Design review of an antibody Fv against a cupin type-2 domain-containing protein

The target was a cupin type-2 domain-containing protein from a Bacillota bacterium: MSVKHINEMKEVVYNSNGAQAVHKKSMIGPWNGWEDYVMRFFEIEPGGYTPKHQHPWPQYMFVMEGDGLIDWGEQEEKLQFGHSIVVPDNALHQIKNVGDRPLRFICVVPPRGDL

The starting Fv, numbered sequentially along each chain, was: VH: QVQLQQSGADLVRPGASVKLSCTASGFTFTRYAIHWVKQRPEQGLEWIGRINPENGNTKYAPKFQDKATLTADTSSNTAYLQLSSLTSEDTAVYYCGRAGNDGSWGQGTTLTVSS VL: DIVMTQSQKLMSTSVGDRVSITCKASQIVGLIFAWYQQKPGQSPKPLIYLANDRHTGVPDRFTGSGSGTDFTLTINNVQSDDLADYFCLQIRQAPNTFGAGTKLELK

Structure prediction before any mutation:
Amino acid sequence: MSVKHINEMKEVVYNSNGAQAVHKKSMIGPWNGWEDYVMRFFEIEPGGYTPKHQHPWPQYMFVMEGDGLIDWGEQEEKLQFGHSIVVPDNALHQIKNVGDRPLRFICVVPPRGDL
Amino acid sequence: QVQLQQSGADLVRPGASVKLSCTASGFTFTRYAIHWVKQRPEQGLEWIGRINPENGNTKYAPKFQDKATLTADTSSNTAYLQLSSLTSEDTAVYYCGRAGNDGSWGQGTTLTVSS
Amino acid sequence: DIVMTQSQKLMSTSVGDRVSITCKASQIVGLIFAWYQQKPGQSPKPLIYLANDRHTGVPDRFTGSGSGTDFTLTINNVQSDDLADYFCLQIRQAPNTFGAGTKLELK
């Protein structure tokens, strides 16, 4: 059993290859007993965004703070506190911070999706 | 509460430069983009640009690219707008602002450019 | 640049009325759109962000609607304190651009 603060987690920063100002911390996964999934904490700075991409695994998300959009290619939807999102396998998506404050969310993927 | 306190009114001569300040309190200065806006009675509101204080990244309206320089000092929680080669067209009220659900604008700084 | 057009420059109203202020963008801005209020001698105050979300402290009689290119700010039960200039703003594409404003005054 363990309780760990997010400040103890290793941060990965993405600023290239279609991403800007995206910070990720992989918090829970196979290394601490959750064999089938990885729970990640994301923070996107104001004006930042993830790549507009698709992949052969799903994402399950919960928005903790901020003002964002998820772009599905043909439509956009708001991301604000309390929104839950299912990104199906191979669904085109991009997450953008369109506010002036950090966009923070939890994202759960299979281990093969924690890149 | 979120506050943006701007420097006082200024009277300057054509050809000079001026540096207007905007001091933040009530929020984490490095985590929020700060915008600058020019207002003249006959021309309305014009967006000058924005700065991300954490990394100094800026975006400018093309009209202001060679006129304005945005900077931020994270040690004093202060954003700056420097205007160069002043002309009578630069006579205006200048606002700094932050968007979001609890966003705010400063009180404005009146700049007068006169011979 | 995206041009934001507020076709109503001046609107006269009475306390208790419902008014609608419109704004049209020259290109699709989707949900990345805001409304601001400015009273004489004061700085602009945010009212609506992301097309239809009220800023903290904004009364629920202010409603933003629309997406894409056509946007409306509706004020129900107008109060004397609502007499101000109202500006739309698109933030989709730099440079961010404002409408010219709509002044709301009492009859």

Structures and binding effects alike were computed by a prediction model, not measured.

The first trial swapped VL Ile32 to Val, and the predicted effect was positive. Isoleucine had rested against target Leu69 and Val98, whereas valine kept only the Val98 contact. The shorter side chain may have fitted this hydrophobic patch more comfortably, though the contacts alone did not explain the gain. The variant became the parent sequence.

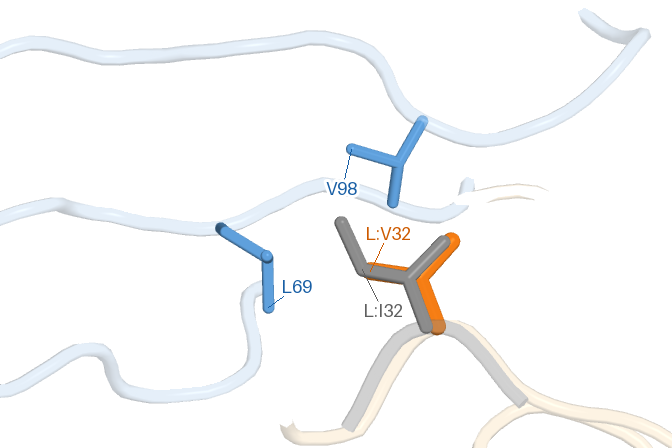
VL Ile32 to Val beside target Leu69 and Val98, with the old side chain gray, the new one orange and target residues blue. Each close-up shows one of several predicted models, with close polar atoms joined by dashes; only those that persist from model to model count as bonds in the text.

Trial 2 paired VH Arg31 to Asn with VL Tyr49 to Asn, for a negative predicted effect. In CDR-H1, the arginine had formed a salt bridge with target Glu43 and leaned on Pro102, while asparagine only grazed the target's Asp100 to Pro102 loop. The VL framework swap removed just marginal contacts, so the lost salt bridge seemed the likelier cause. A new hydrogen bond from VH Asn52 to target Glu45 did not compensate.

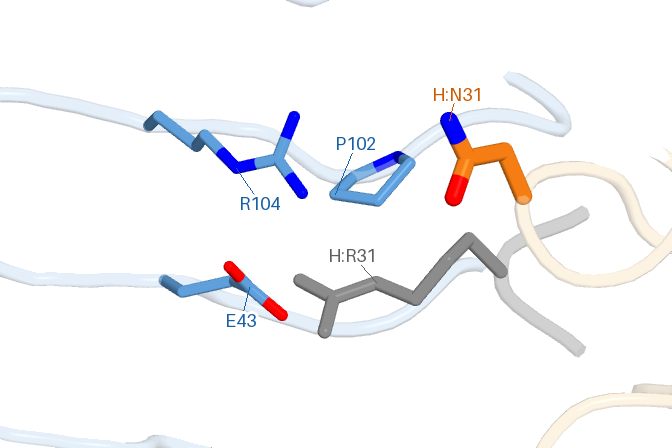
VH Arg31 to Asn near target Glu43, Pro102 and Arg104.

Trial 3 combined VH Asn55 to Glu with VL Leu31 to Phe, Leu50 to Gly and Asp53 to Arg. The predicted effect was strongly negative, and the Fv could not be placed reliably. All three original VL residues had engaged target Lys78, the leucines by packing and the aspartate by a salt bridge, and VH Asn55 had hydrogen-bonded to target Glu45. No single swap could be blamed.

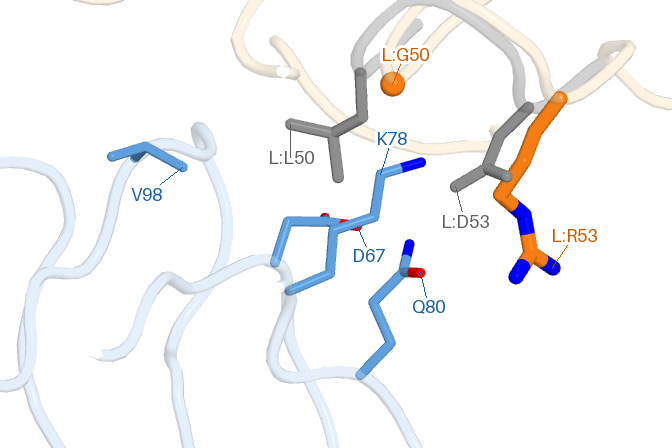
VL Leu50 to Gly and Asp53 to Arg, overlaid on the parent pose near target Asp67, Lys78, Gln80 and Val98.

In trial 4, VH Gly100 to Tyr and VL Asp53 to Gly had a large negative predicted effect, leaving the binding mode uncertain. Glycine could not supply the aspartate's salt bridge to target Lys78 or its hydrogen bond to Gln80. The tyrosine may also have crowded CDR-H3 near target Asp67.

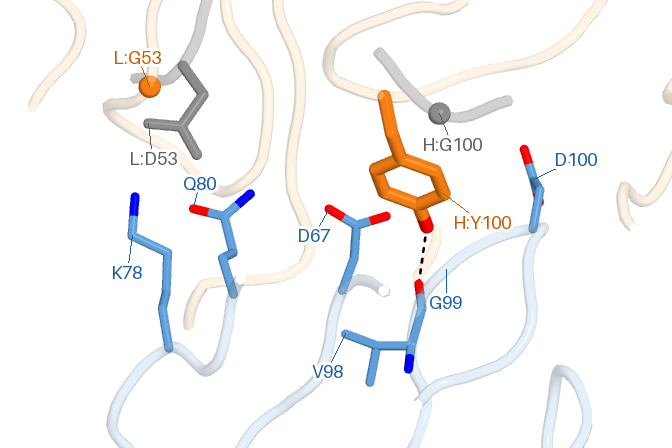
VH Gly100 to Tyr and VL Asp53 to Gly near target Asp67, Lys78, Gln80 and Asp100.

Trial 5 swapped only VL Asp53 to Arg. The predicted effect was strongly negative, with no dependable model of the complex. Reversing this CDR-L2 charge probably turned attraction to target Lys78 into repulsion, which could have been enough to account for trial 3.

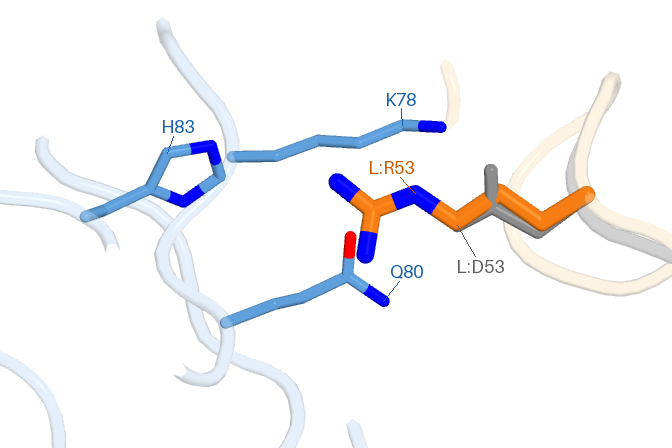
VL Asp53 to Arg, overlaid on the parent pose near target Lys78, Gln80 and His83.

Trial 6 changed VH Ala99 to Thr and Gly100 to His, with a positive predicted effect. Threonine kept alanine's backbone hydrogen bond to target Asp100 and added one from its side chain. Histidine made another backbone hydrogen bond to that aspartate, where glycine had merely brushed target Asp67. CDR-H3 thus appeared to satisfy the acidic residue more fully, and both swaps entered the parent sequence.

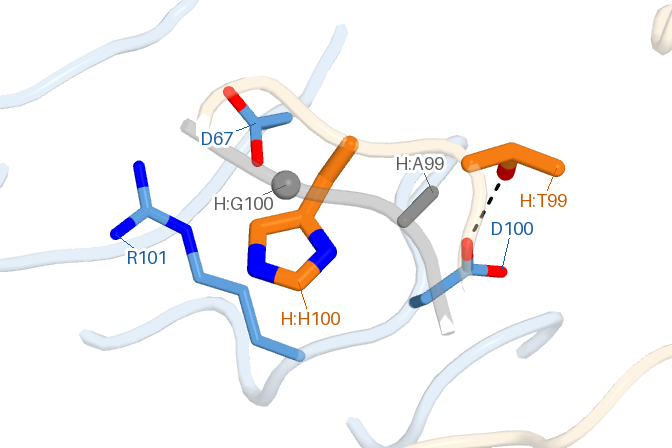
VH Ala99 to Thr and Gly100 to His near target Asp67, Asp100 and Arg101.

Trial 7 joined VH Arg31 to Ser with VL Tyr49 to Arg, Asp53 to Asn and Arg92 to Ile, and the predicted effect was strongly negative. No trustworthy pose emerged, plausibly because the salt-bridge partners of target Glu43, Lys78 and Glu76 all disappeared at once.

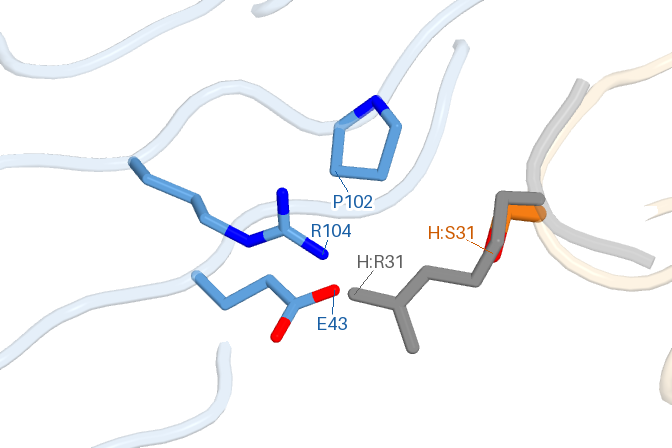
VH Arg31 to Ser, overlaid on the parent pose near target Glu43, Pro102 and Arg104.

Trial 8 introduced VH Arg31 to Gly and Arg50 to Lys, plus VL Tyr49 to Asp and Asp53 to Glu. A large negative effect was predicted, and the placement was unreliable. Glycine gave up the bridge to target Glu43, and the new aspartate may have repelled target Asp67. Glutamate preserved the charge facing target Lys78, but any cost of its extra length could not be separated out.

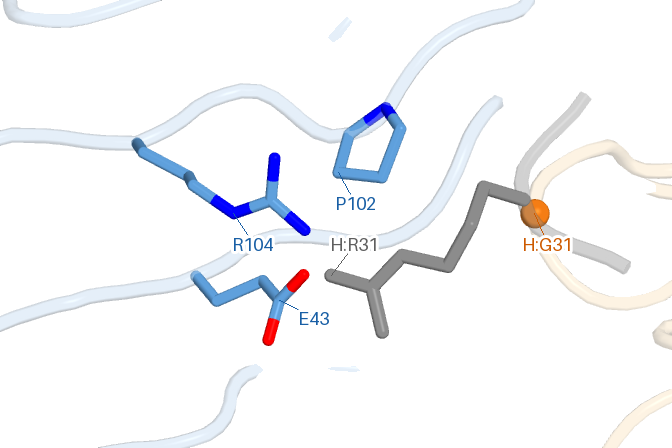
VH Arg31 to Gly near target Glu43, Pro102 and Arg104.

For trial 9, VL Leu31 to Glu and Arg92 to Tyr, the predicted effect was strongly negative and the complex poorly defined. The leucine had lain against target Leu69 and Lys78, and the CDR-L3 arginine had paired with target Glu76. Placing a charge at a hydrophobic contact and removing a salt bridge could both have contributed.

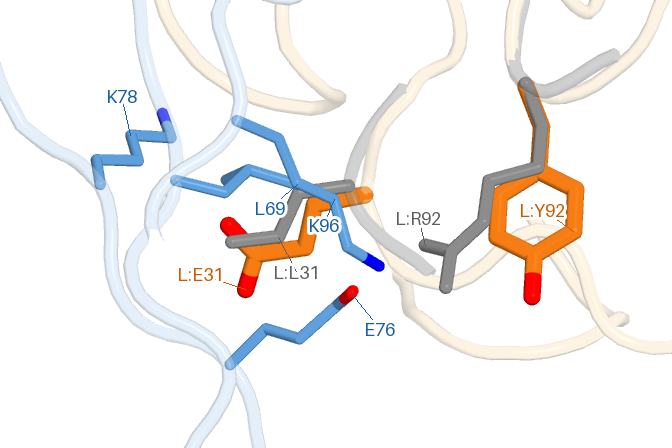
VL Leu31 to Glu and Arg92 to Tyr, overlaid on the parent pose near target Leu69, Glu76, Lys78 and Lys96.

Trial 10 made four VH swaps: Asn52 to Leu, Glu54 to Gly, Arg98 to Tyr and Thr99 to Leu. Their predicted effect was positive. VH Leu52 traded a hydrogen bond to the backbone of target Pro46 for packing against Glu45 and Pro46. VH Gly54 made no lasting contact, but replaced an acid that had sat near target Glu45 in the starting design. VH Tyr98, like the arginine, only skimmed target Asp100, and VH Leu99 kept the backbone bond to it while losing threonine's side-chain bond. Better packing and less repulsion in CDR-H2 were possible explanations, and all four swaps were carried forward.

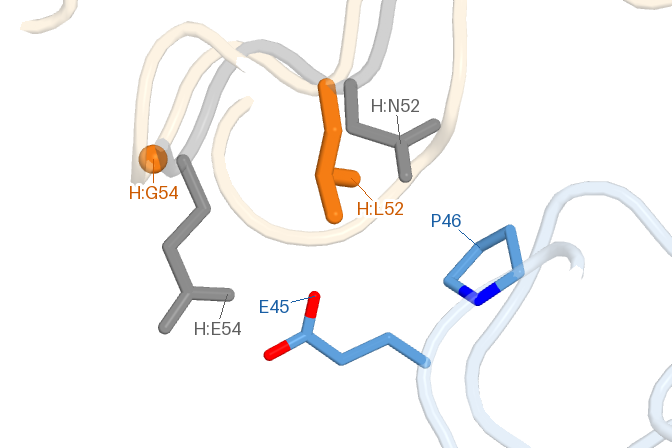
VH Asn52 to Leu and Glu54 to Gly near target Glu45 and Pro46.

In trial 11, VH Arg31 to Tyr alone had a negative predicted effect. Tyrosine still lay against target Pro102 but could not form the salt bridge with Glu43. This suggested that the positive charge was useful despite the nearby target Arg104.

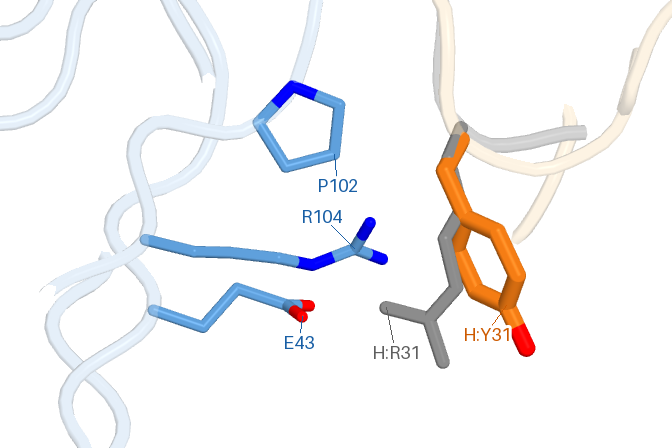
VH Arg31 to Tyr near target Glu43, Pro102 and Arg104.

Trial 12 swapped VH Arg31 to Glu and VL Leu31 to Glu, and the predicted effect was strongly negative. The VH glutamate gained a salt bridge with target Arg104 but now faced the like charge of Glu43, apparently a poor exchange. The VL glutamate still touched target Lys78, and its share of the loss was unresolved.

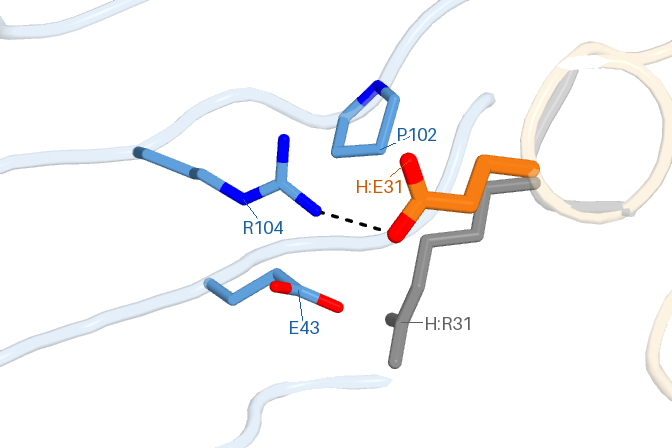
VH Arg31 to Glu near target Glu43, Pro102 and Arg104.

Trial 13 combined VH Tyr32 to Phe and His35 to Asp with VL Tyr49 to Val and Asp53 to Asn, giving a large negative predicted effect. Phenylalanine preserved the packing against target Arg101 and Pro102. However, VH Asp35 replaced a hydrogen bond to target Asp100 with a likely repulsion, the Fv shifted, and VH Leu99 lost its backbone bond to the same residue. VL Asn53 offered hydrogen bonds to target Lys78 and Gln80 in place of the salt bridge.

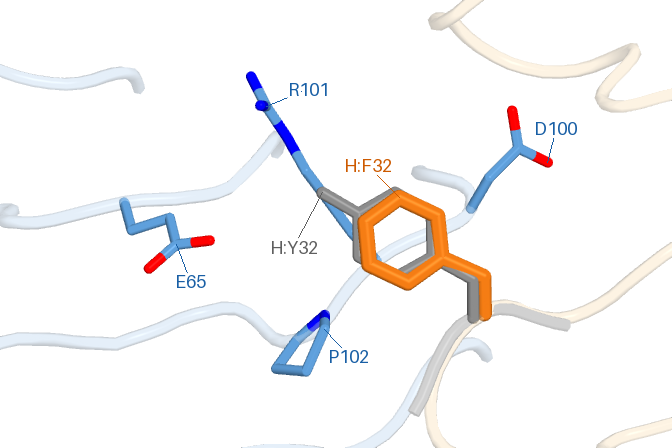
VH Tyr32 to Phe near target Glu65, Asp100, Arg101 and Pro102.

Trial 14 paired VH Tyr32 to Met with VL Leu50 to Phe, and a positive effect was predicted. Phenylalanine retained leucine's packing and backbone hydrogen bond with target Lys78, and its ring also reached Asp67, Leu69, Gln80 and Val98. Methionine stayed against target Arg101 but lost Pro102. The ring's broader coverage seemed the likelier benefit, though it was not tested alone. Both swaps joined the parent sequence.

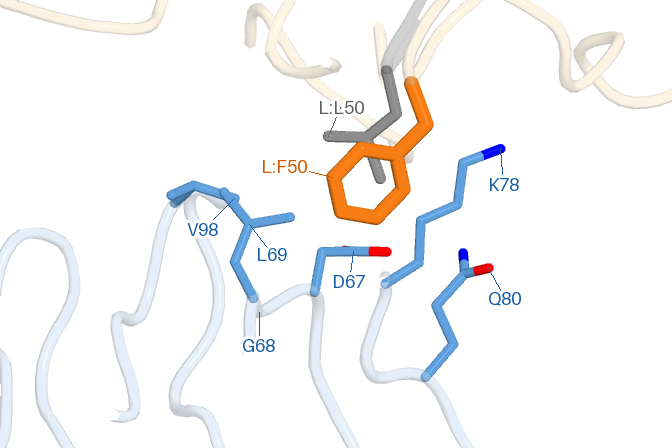
VL Leu50 to Phe among target Asp67, Leu69, Lys78, Gln80 and Val98.

In trial 15, VH Thr28 to Lys came with VL Tyr49 to Phe, Phe50 to Ile and Asp53 to Asn. The predicted effect was strongly negative. Isoleucine lost the ring's contacts with target Leu69, Gln80 and Val98, and asparagine again substituted hydrogen bonds for the bridge to Lys78. The other two positions made only glancing contact and probably mattered less.

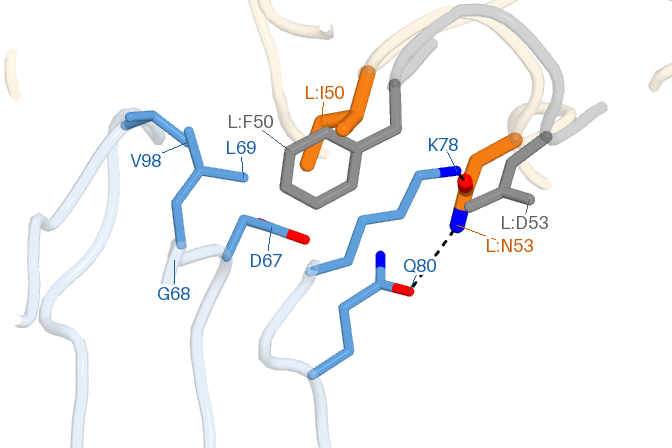
VL Phe50 to Ile and Asp53 to Asn near target Asp67, Leu69, Lys78, Gln80 and Val98.

Trial 16 returned VH Tyr98 to Arg and swapped VL Arg92 to Tyr, with a negative predicted effect. Either VH residue lay against target Asp100, but the VL tyrosine lost the bridge to target Glu76 and found no stable replacement. Elsewhere, VH Asp102 lost its salt bridge with target Arg101 and VH Leu52 its packing against target Glu45, so the cost may have been spread across both chains.

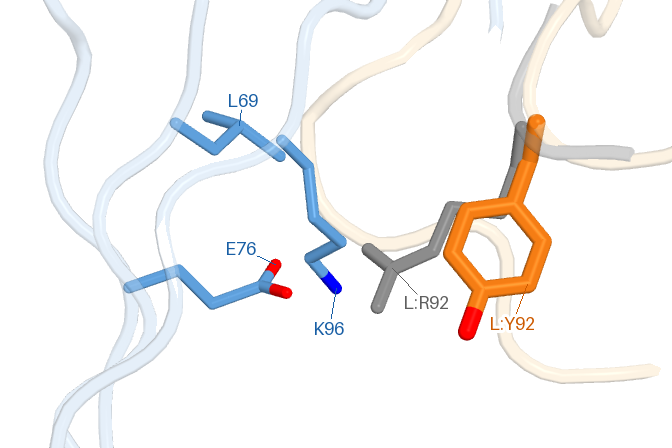
VL Arg92 to Tyr near target Leu69, Glu76 and Lys96.

The best design overall came from trial 14 and had far better predicted binding than the start. It carried VH Met32, Leu52, Gly54, Tyr98, Leu99 and His100, with VL Val32 and Phe50: VH: QVQLQQSGADLVRPGASVKLSCTASGFTFTRMAIHWVKQRPEQGLEWIGRILPGNGNTKYAPKFQDKATLTADTSSNTAYLQLSSLTSEDTAVYYCGYLHNDGSWGQGTTLTVSS VL: DIVMTQSQKLMSTSVGDRVSITCKASQIVGLVFAWYQQKPGQSPKPLIYFANDRHTGVPDRFTGSGSGTDFTLTINNVQSDDLADYFCLQIRQAPNTFGAGTKLELK

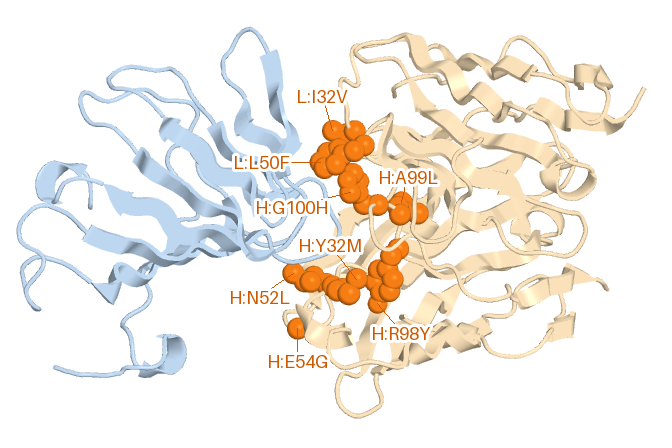
The final complex, with the target pale blue, the binder pale orange and side chains that differ from the start as orange spheres.

Taken together, the predictions favored three charged anchors. The clearest was VL Asp53 opposite target Lys78: every variant that replaced it fared far worse, although only arginine was tried alone. VH Arg31 paired with target Glu43, or with Glu65 in the final model. VL Arg92 paired with target Glu76, but its value was inferred only from combined swaps.

Around these anchors, the predictions favored hydrogen bonds to target Asp100 from VH His35 and the backbones of VH residues 33, 99 and 100. They also favored a compact valine at VL 32 and, with less direct evidence, an aromatic ring at VL 50 and hydrophobic side chains at VL 31 and VH 52. They argued against a positive charge at VL 53, against losing any of the three salt bridges and, from combined swaps, against acids at VH 31, VH 35 or VL 31.